Minibinder design against a Spirosoma DUF4468 domain-containing protein

The starting design was a 66-residue minibinder that sat against its target, a DUF4468 domain-containing protein from Spirosoma, using one strand and one helix. All structures and outcomes here were computed predictions, and none was tested by experiment.

Target sequence: MRYYLTGLLLFLGLLPTGGHAQPIEPSRGDKVIELTTSLSDTAMFRTIGRILVEEGYTYKADKTGFIFQTAEKPLPESPAFHYSVTIVINQKKIRLTGLLYNTVKFIRRRKPKVDKGIPIDFRTGKNDMRGPAFNQLDELAHSFTTPLITSITAYSRR

Starting binder sequence: SEPFRRKVVDSLREVEGVEVLSSRIDGENVVARFLYRGDPVQITISLAAKIKDVPAMVNHIIELLQ

Structure prediction before any mutation:
Amino acid sequence: MRYYLTGLLLFLGLLPTGGHAQPIEPSRGDKVIELTTSLSDTAMFRTIGRILVEEGYTYKADKTGFIFQTAEKPLPESPAFHYSVTIVINQKKIRLTGLLYNTVKFIRRRKPKVDKGIPIDFRTGKNDMRGPAFNQLDELAHSFTTPLITSITAYSRR
Amino acid sequence: SEPFRRKVVDSLREVEGVEVLSSRIDGENVVARFLYRGDPVQITISLAAKIKDVPAMVNHIIELLQ
């Protein structure tokens, strides 16, 4: 958890001695990354829209619901896998989730199946691309953070 | 190619509940047929997709079947 070790160093001067500032870290199966912001939802929506462009995402946005839905983007570690991100802003909370796709076509019980994506969650197994995909979501979430303004406040299954 | 087809079959066989029935190269595709917990499944993998992590691809397919 290399981000958390860096953050821990920054907080040592704010805490009494004796262990503690525990960085927020994901657990196996977590699929939602939540941030909290002091910005208005409109200002945060504008900020996220700019960052998504800067990070190379194509997206559809709903200004009424403060929702972004990105197009599929190749996973850098294995470009045959693609991922998409959903971002919802509500009452100064931002929730990121994602779906992982592959281009393999399959038929089950004589019916063609479309890869509608599987939920991205935190995984550490080497043969599970949900792990690398979660890292992409987490990197994007960290790009939304601003000291004293916006921070990651939770990883959760829901 | 034939080594890729074999790797797909080997990776499928490592999955609990999978019984591989057949596989072939069909033009620019690898086609594999198997039973997953008794249900017949056929997958078609484009060689143009340049999939390098075959076990991860198989894991993804199994997740879609669940």

The binder's third strand paired with a target strand, forming backbone hydrogen bonds from Pro40, Gln42 and Thr44 to target Arg109, Ile107 and Lys105, respectively. Binder Asp39 made salt bridges with target Arg108 and Arg109. Along the binder's second helix, Ala56, Met57, His60, Ile61, Leu64 and Leu65 covered a largely hydrophobic target surface that included Phe81, Val104, Phe106 and Ile118, while Glu63 paired with target Arg130. Every mutation below was made in the binder, on the best design up to that point, called the current lead.

Step 1. Met57 to Leu and Glu63 to Tyr, both in the second helix, gave a variant with essentially unchanged predicted binding. Leu57 kept methionine's contact with target Val104 and also reached Asn102. Tyr63 gave up the salt bridge to target Arg130, but stayed against Ile118 and added Pro119. Elsewhere, binder Asn59 gained a hydrogen bond to the target backbone, His60 lost one, and Ala56 lost touch with target Phe81. Gains and losses may have cancelled, and neither mutation was kept.

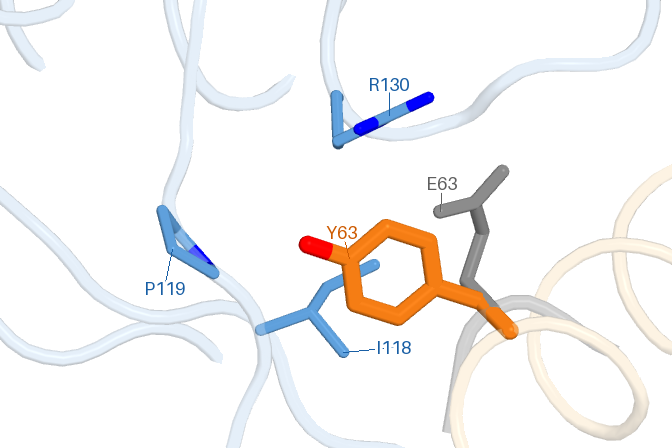
Glu63 to Tyr beside target Ile118, Pro119 and Arg130, with the old side chain in gray, the new one in orange and target residues in blue. Throughout, dashed lines are the polar contacts of just the one model drawn; a bond that most other predictions lack is treated as absent in the text.

Step 2. With Asp26 changed to Glu, predicted affinity was apparently the same as the current lead's. Neither residue at this position in the first strand made steady contact with the target, so a longer acid presumably had nothing to gain. Asp26 stayed.

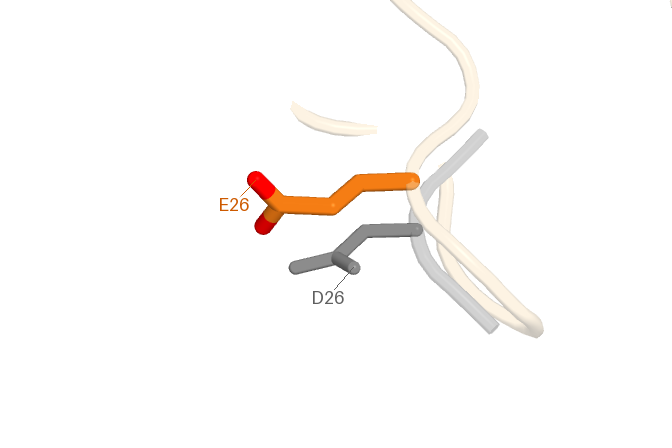
Asp26 to Glu, with no target residue close enough to be drawn.

Step 3. For Thr44 to Glu together with Ala56 to His, modelled binding strength seemed lower than for the current lead. The variant could not be placed reliably on the target. Thr44, in the pairing strand, had bonded through its backbone to target Lys105, and glutamate generally favors strands less than threonine does. Ala56, in the second helix, had nestled against target Phe81, Asn127 and Met129, where a histidine ring may have been too bulky. Either mutation could have been responsible, and both were dropped.

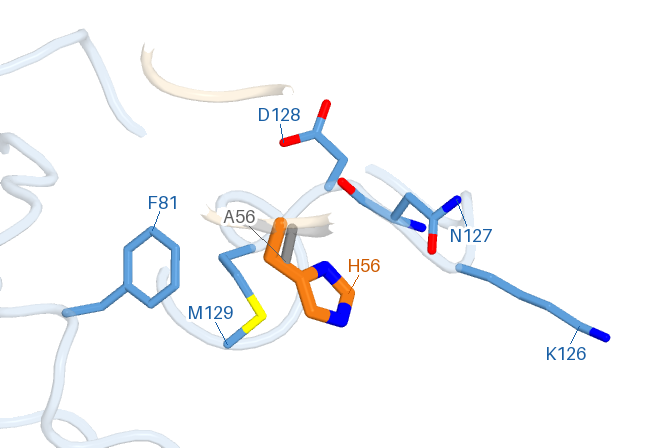
Ala56 to His beside target Phe81, Lys126, Asn127, Asp128 and Met129.

Step 4. The Asp10 to Glu variant showed about the same computed binding as the current lead. The mutation preserved a negative charge in the first helix, at a position with no lasting target contact before or after. It was not adopted at this step.

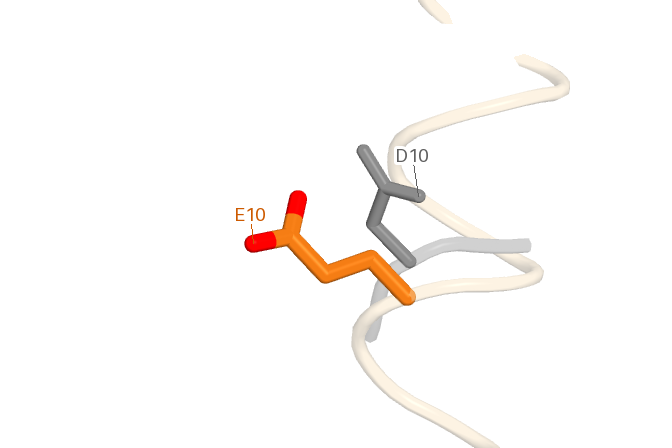
Asp10 to Glu, with no target residue within drawing range.

Step 5. Lys52 to Arg seemingly left predicted affinity where it was. The lysine, in the second helix, had no steady partner on the target, and the arginine only grazed target Glu77. The charges were complementary, but such a marginal contact probably added little. Lys52 was retained.

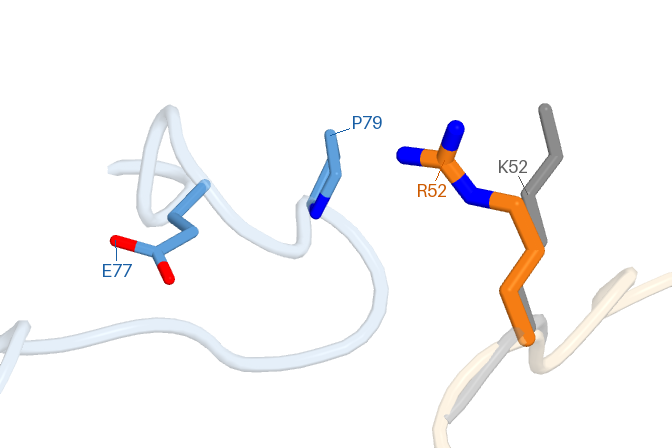
Lys52 to Arg near target Glu77 and Pro79.

Step 6. With Asn59 changed to Phe, modelled binding strength looked level with the current lead. This second-helix asparagine had only brushed target Asn127, Asp128 and Arg130, whereas the ring rested against Asn127 and Asp128. However, binder Pro55 lost its contact with Asn127, and His60 lost its hydrogen bond to the backbone of target Asn102. A hydrophobic ring may have had little to offer this polar loop, and it was not kept.

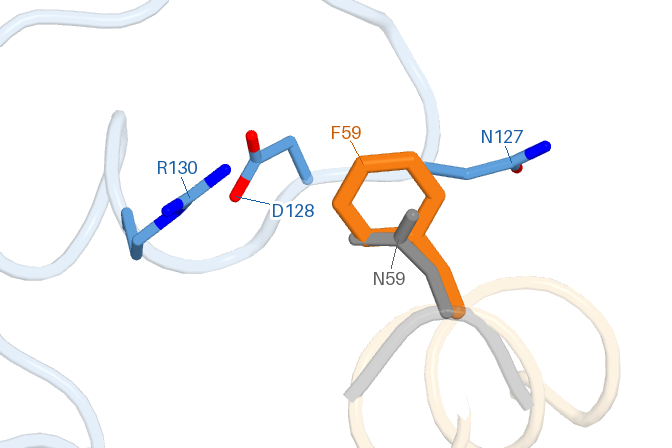
Asn59 to Phe beside target Asn127, Asp128 and Arg130.

Step 7. The Leu64 to Phe variant showed sharply reduced predicted binding. Leucine, near the end of the second helix, had fitted against target Phe106, Asp115 and Ile118, and with phenylalanine no dependable binding arrangement emerged. Both side chains are hydrophobic, so the likely problem was shape, with a larger, rigid ring crowding a space that suited leucine. Leu64 stayed.

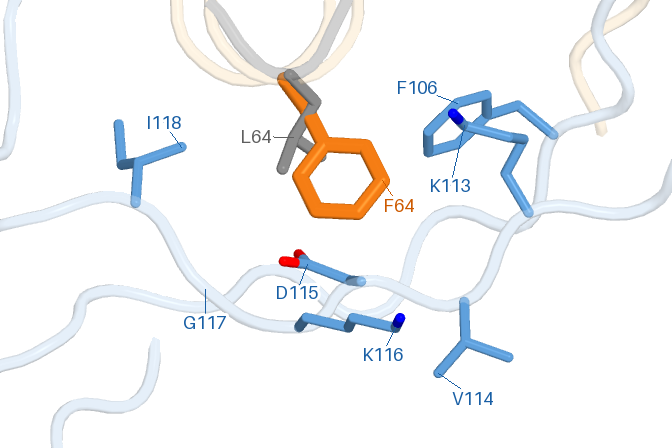
Leu64 to Phe, overlaid on the earlier design's pose, with target Phe106 and the stretch from Lys113 to Ile118.

Step 8. After Ile45 to Met, computed affinity appeared higher than the current lead's. Both side chains lay against target Val104 from the pairing strand, so the differences were elsewhere. Binder Pro40 gained contact with target Arg109, Met57 reached Ala80, and Asp53 formed a hydrogen bond to Ser78. Binder Ile43 lost contact with target Phe106, Glu63 lay less closely against Arg130, and His60 lost its bond to the Asn102 backbone. The flexible, unbranched methionine may have let the binder settle differently. This variant became the current lead.

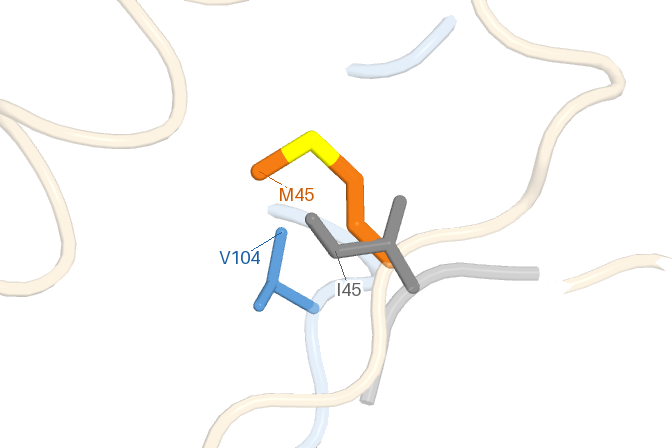
Ile45 to Met beside target Val104.

Step 9. When Asp26 to Glu was made on the new lead, predicted binding strength again seemed level. The position still had no steady target contact. Binder Glu63 regained its close fit against target Arg130, without evident benefit, and the lead stood.

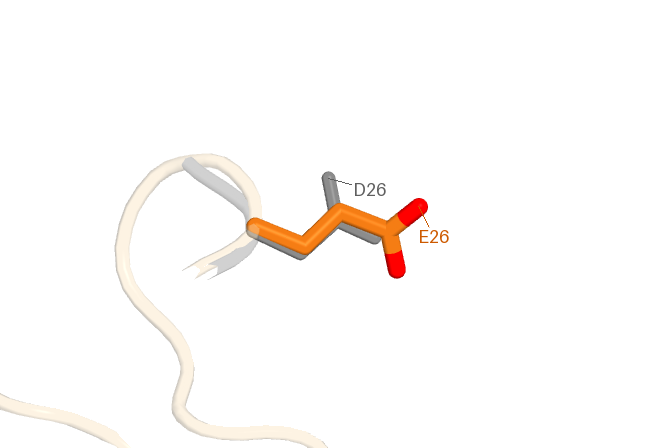
Asp26 to Glu, with no target residue near enough to show.

Step 10. The Ala56 to Ser variant showed greatly reduced binding in the prediction. Alanine's methyl group had been tucked against target Phe81, Asn127 and Met129, and the serine variant found no reliable position on the target. Serine adds only a hydroxyl, but that group is costly to bury without a partner, and serine also favors helices less. Together with the histidine variant in step 3, this suggested a site for a small, nonpolar residue. Ala56 was kept.

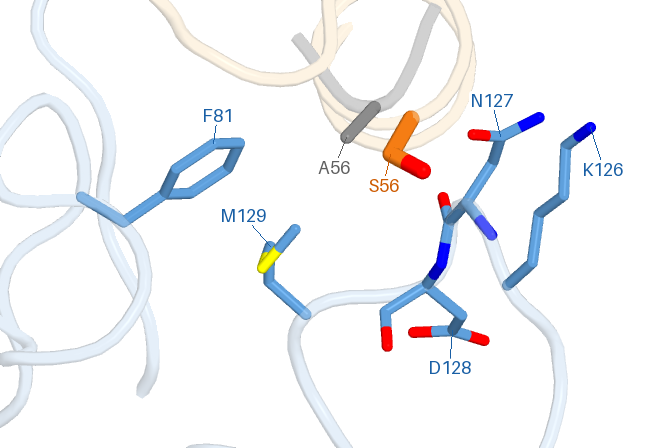
Ala56 to Ser, overlaid on the earlier design's pose, with target Phe81, Lys126, Asn127, Asp128 and Met129.

Step 11. With Ile61 changed to Thr, predicted affinity was seemingly higher than the current lead's. This second-helix isoleucine had touched target Val104 and Phe106. Threonine let go of Val104, held on to Phe106 and made a hydrogen bond to Asn102, so its mixed character may have suited a spot with both polar and hydrophobic neighbors. Binder Lys50 also bonded to the backbone of target Glu77 and Asp53 settled against Ser78, while Pro40 and Leu65 drew away from target Arg109 and Arg108, respectively. Thr61 joined Met45 in the current lead.

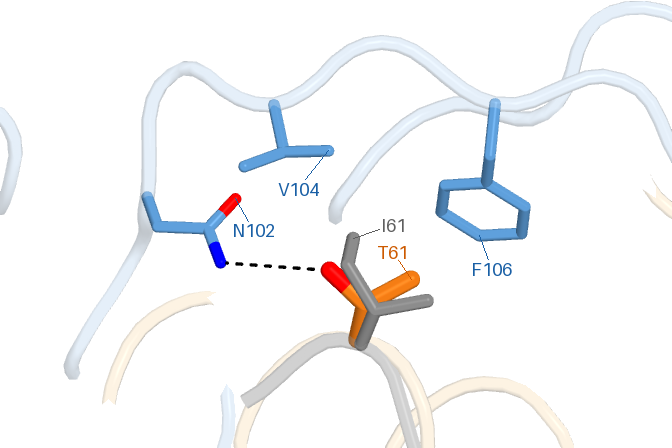
Ile61 to Thr beside target Asn102, Val104 and Phe106.

Step 12. For Asp39 to Glu, computed binding strength seemed on a par with the current lead. Either acid in this third-strand position formed salt bridges with target Arg108 and Arg109, suggesting that the long arginines could accommodate both lengths. Binder Pro40 lost its backbone hydrogen bond to Arg109, and Asp39 was retained.

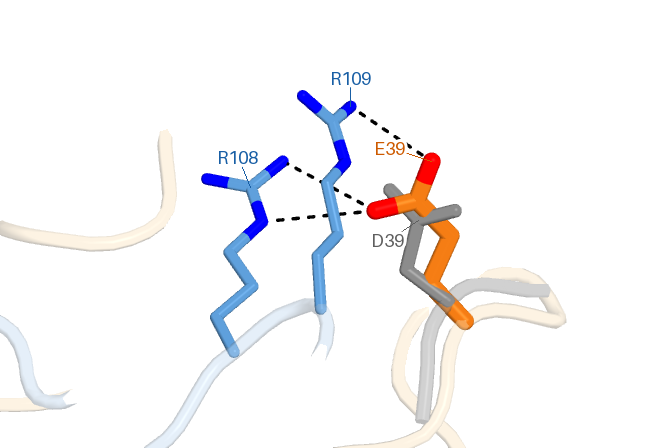
Asp39 to Glu beside target Arg108 and Arg109.

Step 13. The Val30 to Ala variant showed much weaker predicted binding. It could not be positioned with confidence, yet Val30, in the second strand, had made no steady target contact, so the interface contacts did not explain the result. Trimming the valine may have loosened the binder's own fold. The mutation was discarded.

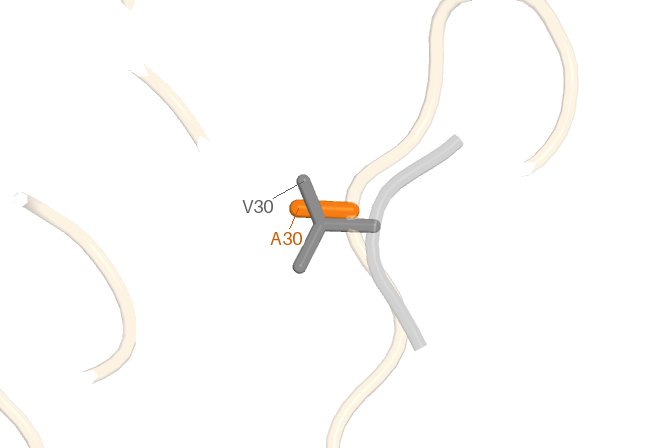
Val30 to Ala, overlaid on the earlier design's pose, with no target residue close enough to be drawn.

Step 14. After Leu64 to Asn, modelled affinity appeared lower than the current lead's. Asparagine still touched target Phe106 and made a hydrogen bond to Asp115, but it lost leucine's contact with Ile118. The new bond apparently did not repay the lost hydrophobic fit. Taken with step 7, this suggested that both shape and nonpolar character mattered here, and Leu64 remained.

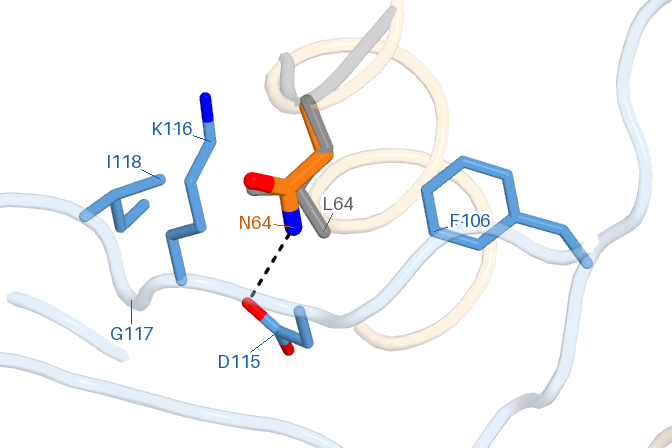
Leu64 to Asn beside target Phe106, Asp115, Lys116, Gly117 and Ile118.

Step 15. For Asp10 to Glu combined with Glu63 to Met, predicted binding strength seemed higher than for the current lead. Glu10 again stayed clear of the target. Met63 gave up the salt bridge to target Arg130 and kept the contact with Ile118, a natural partner for a nonpolar chain. Binder Pro40 and Leu65 regained their side-chain contacts with target Arg109 and Arg108. The neutral result for Glu10 in step 4 pointed toward Met63 as the cause, but that test used an earlier lead and Met63 was never tried alone. Both mutations were carried forward.

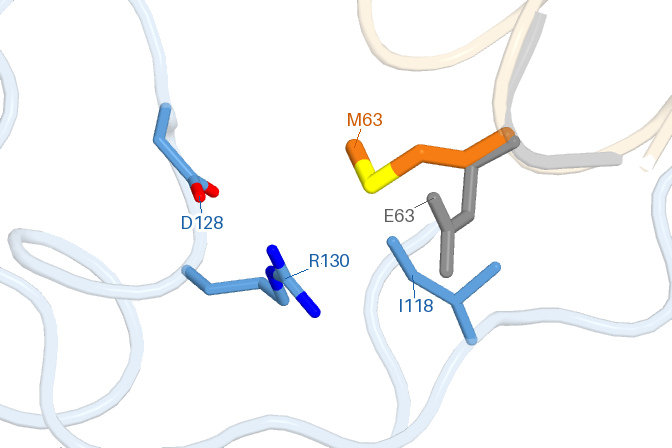
Glu63 to Met beside target Ile118, Asp128 and Arg130.

Step 16. The Pro55 to Asn variant showed practically unchanged predicted binding. Both residues, early in the second helix, leaned on target Asn127. Binder Val41 gained contact with target Arg108, and Lys52 formed hydrogen bonds to target Ser78 and the Glu77 backbone, but these additions brought no clear advantage. Pro55 stayed.

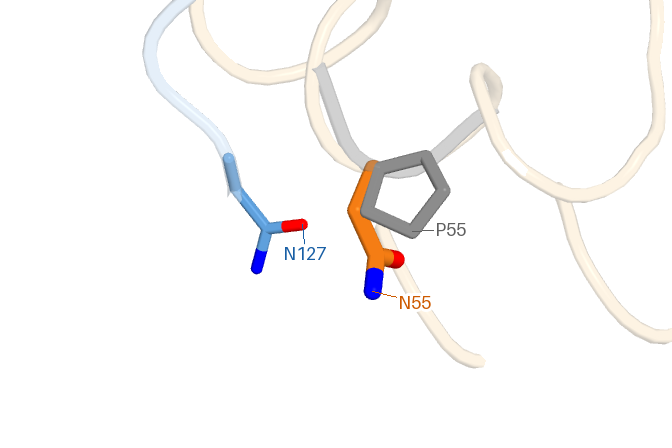
Pro55 to Asn beside target Asn127.

The best design overall came from step 15 and carried Asp10 to Glu, Ile45 to Met, Ile61 to Thr and Glu63 to Met. It was predicted to bind far better than the starting design, with a confidently modelled interface.

Final binder sequence: SEPFRRKVVESLREVEGVEVLSSRIDGENVVARFLYRGDPVQITMSLAAKIKDVPAMVNHTIMLLQ

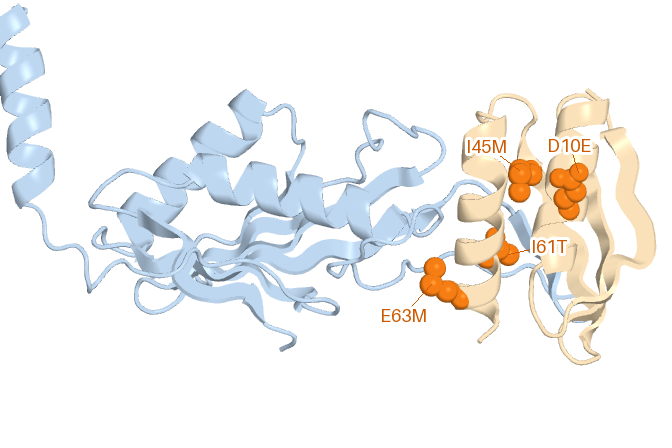
The whole final complex, with the target in pale blue, the binder in pale orange and the side chains that differ from the start as orange spheres.

Against this target, the predictions favored a binder strand paired through its backbone with target Lys105, Ile107 and Arg109, beside a closely fitted helix. On the strand, either acid served at position 39 opposite target Arg108 and Arg109, and methionine did better than isoleucine at 45, against target Val104. On the helix, they favored small, nonpolar Ala56 against target Phe81 and Met129, and aliphatic Leu64 between target Phe106 and Ile118. Binder His60, which lay against target Phe81 and bonded to Asp115, and Leu65, against Phe106 and Arg108, also carried the interface but were never varied.

Threonine was preferred to isoleucine at binder position 61, although its hydrogen bond to target Asn102 did not persist in the final model. Nonpolar methionine at 63 was part of the best design, and the salt bridge to target Arg130 appeared dispensable. The peripheral substitutions at 52, 55 and 59 made little difference. The predictions argued against polar or, less certainly, bulky residues at 56, an aromatic ring or polar amide at 64, and shrinking Val30, even though it lay away from the interface.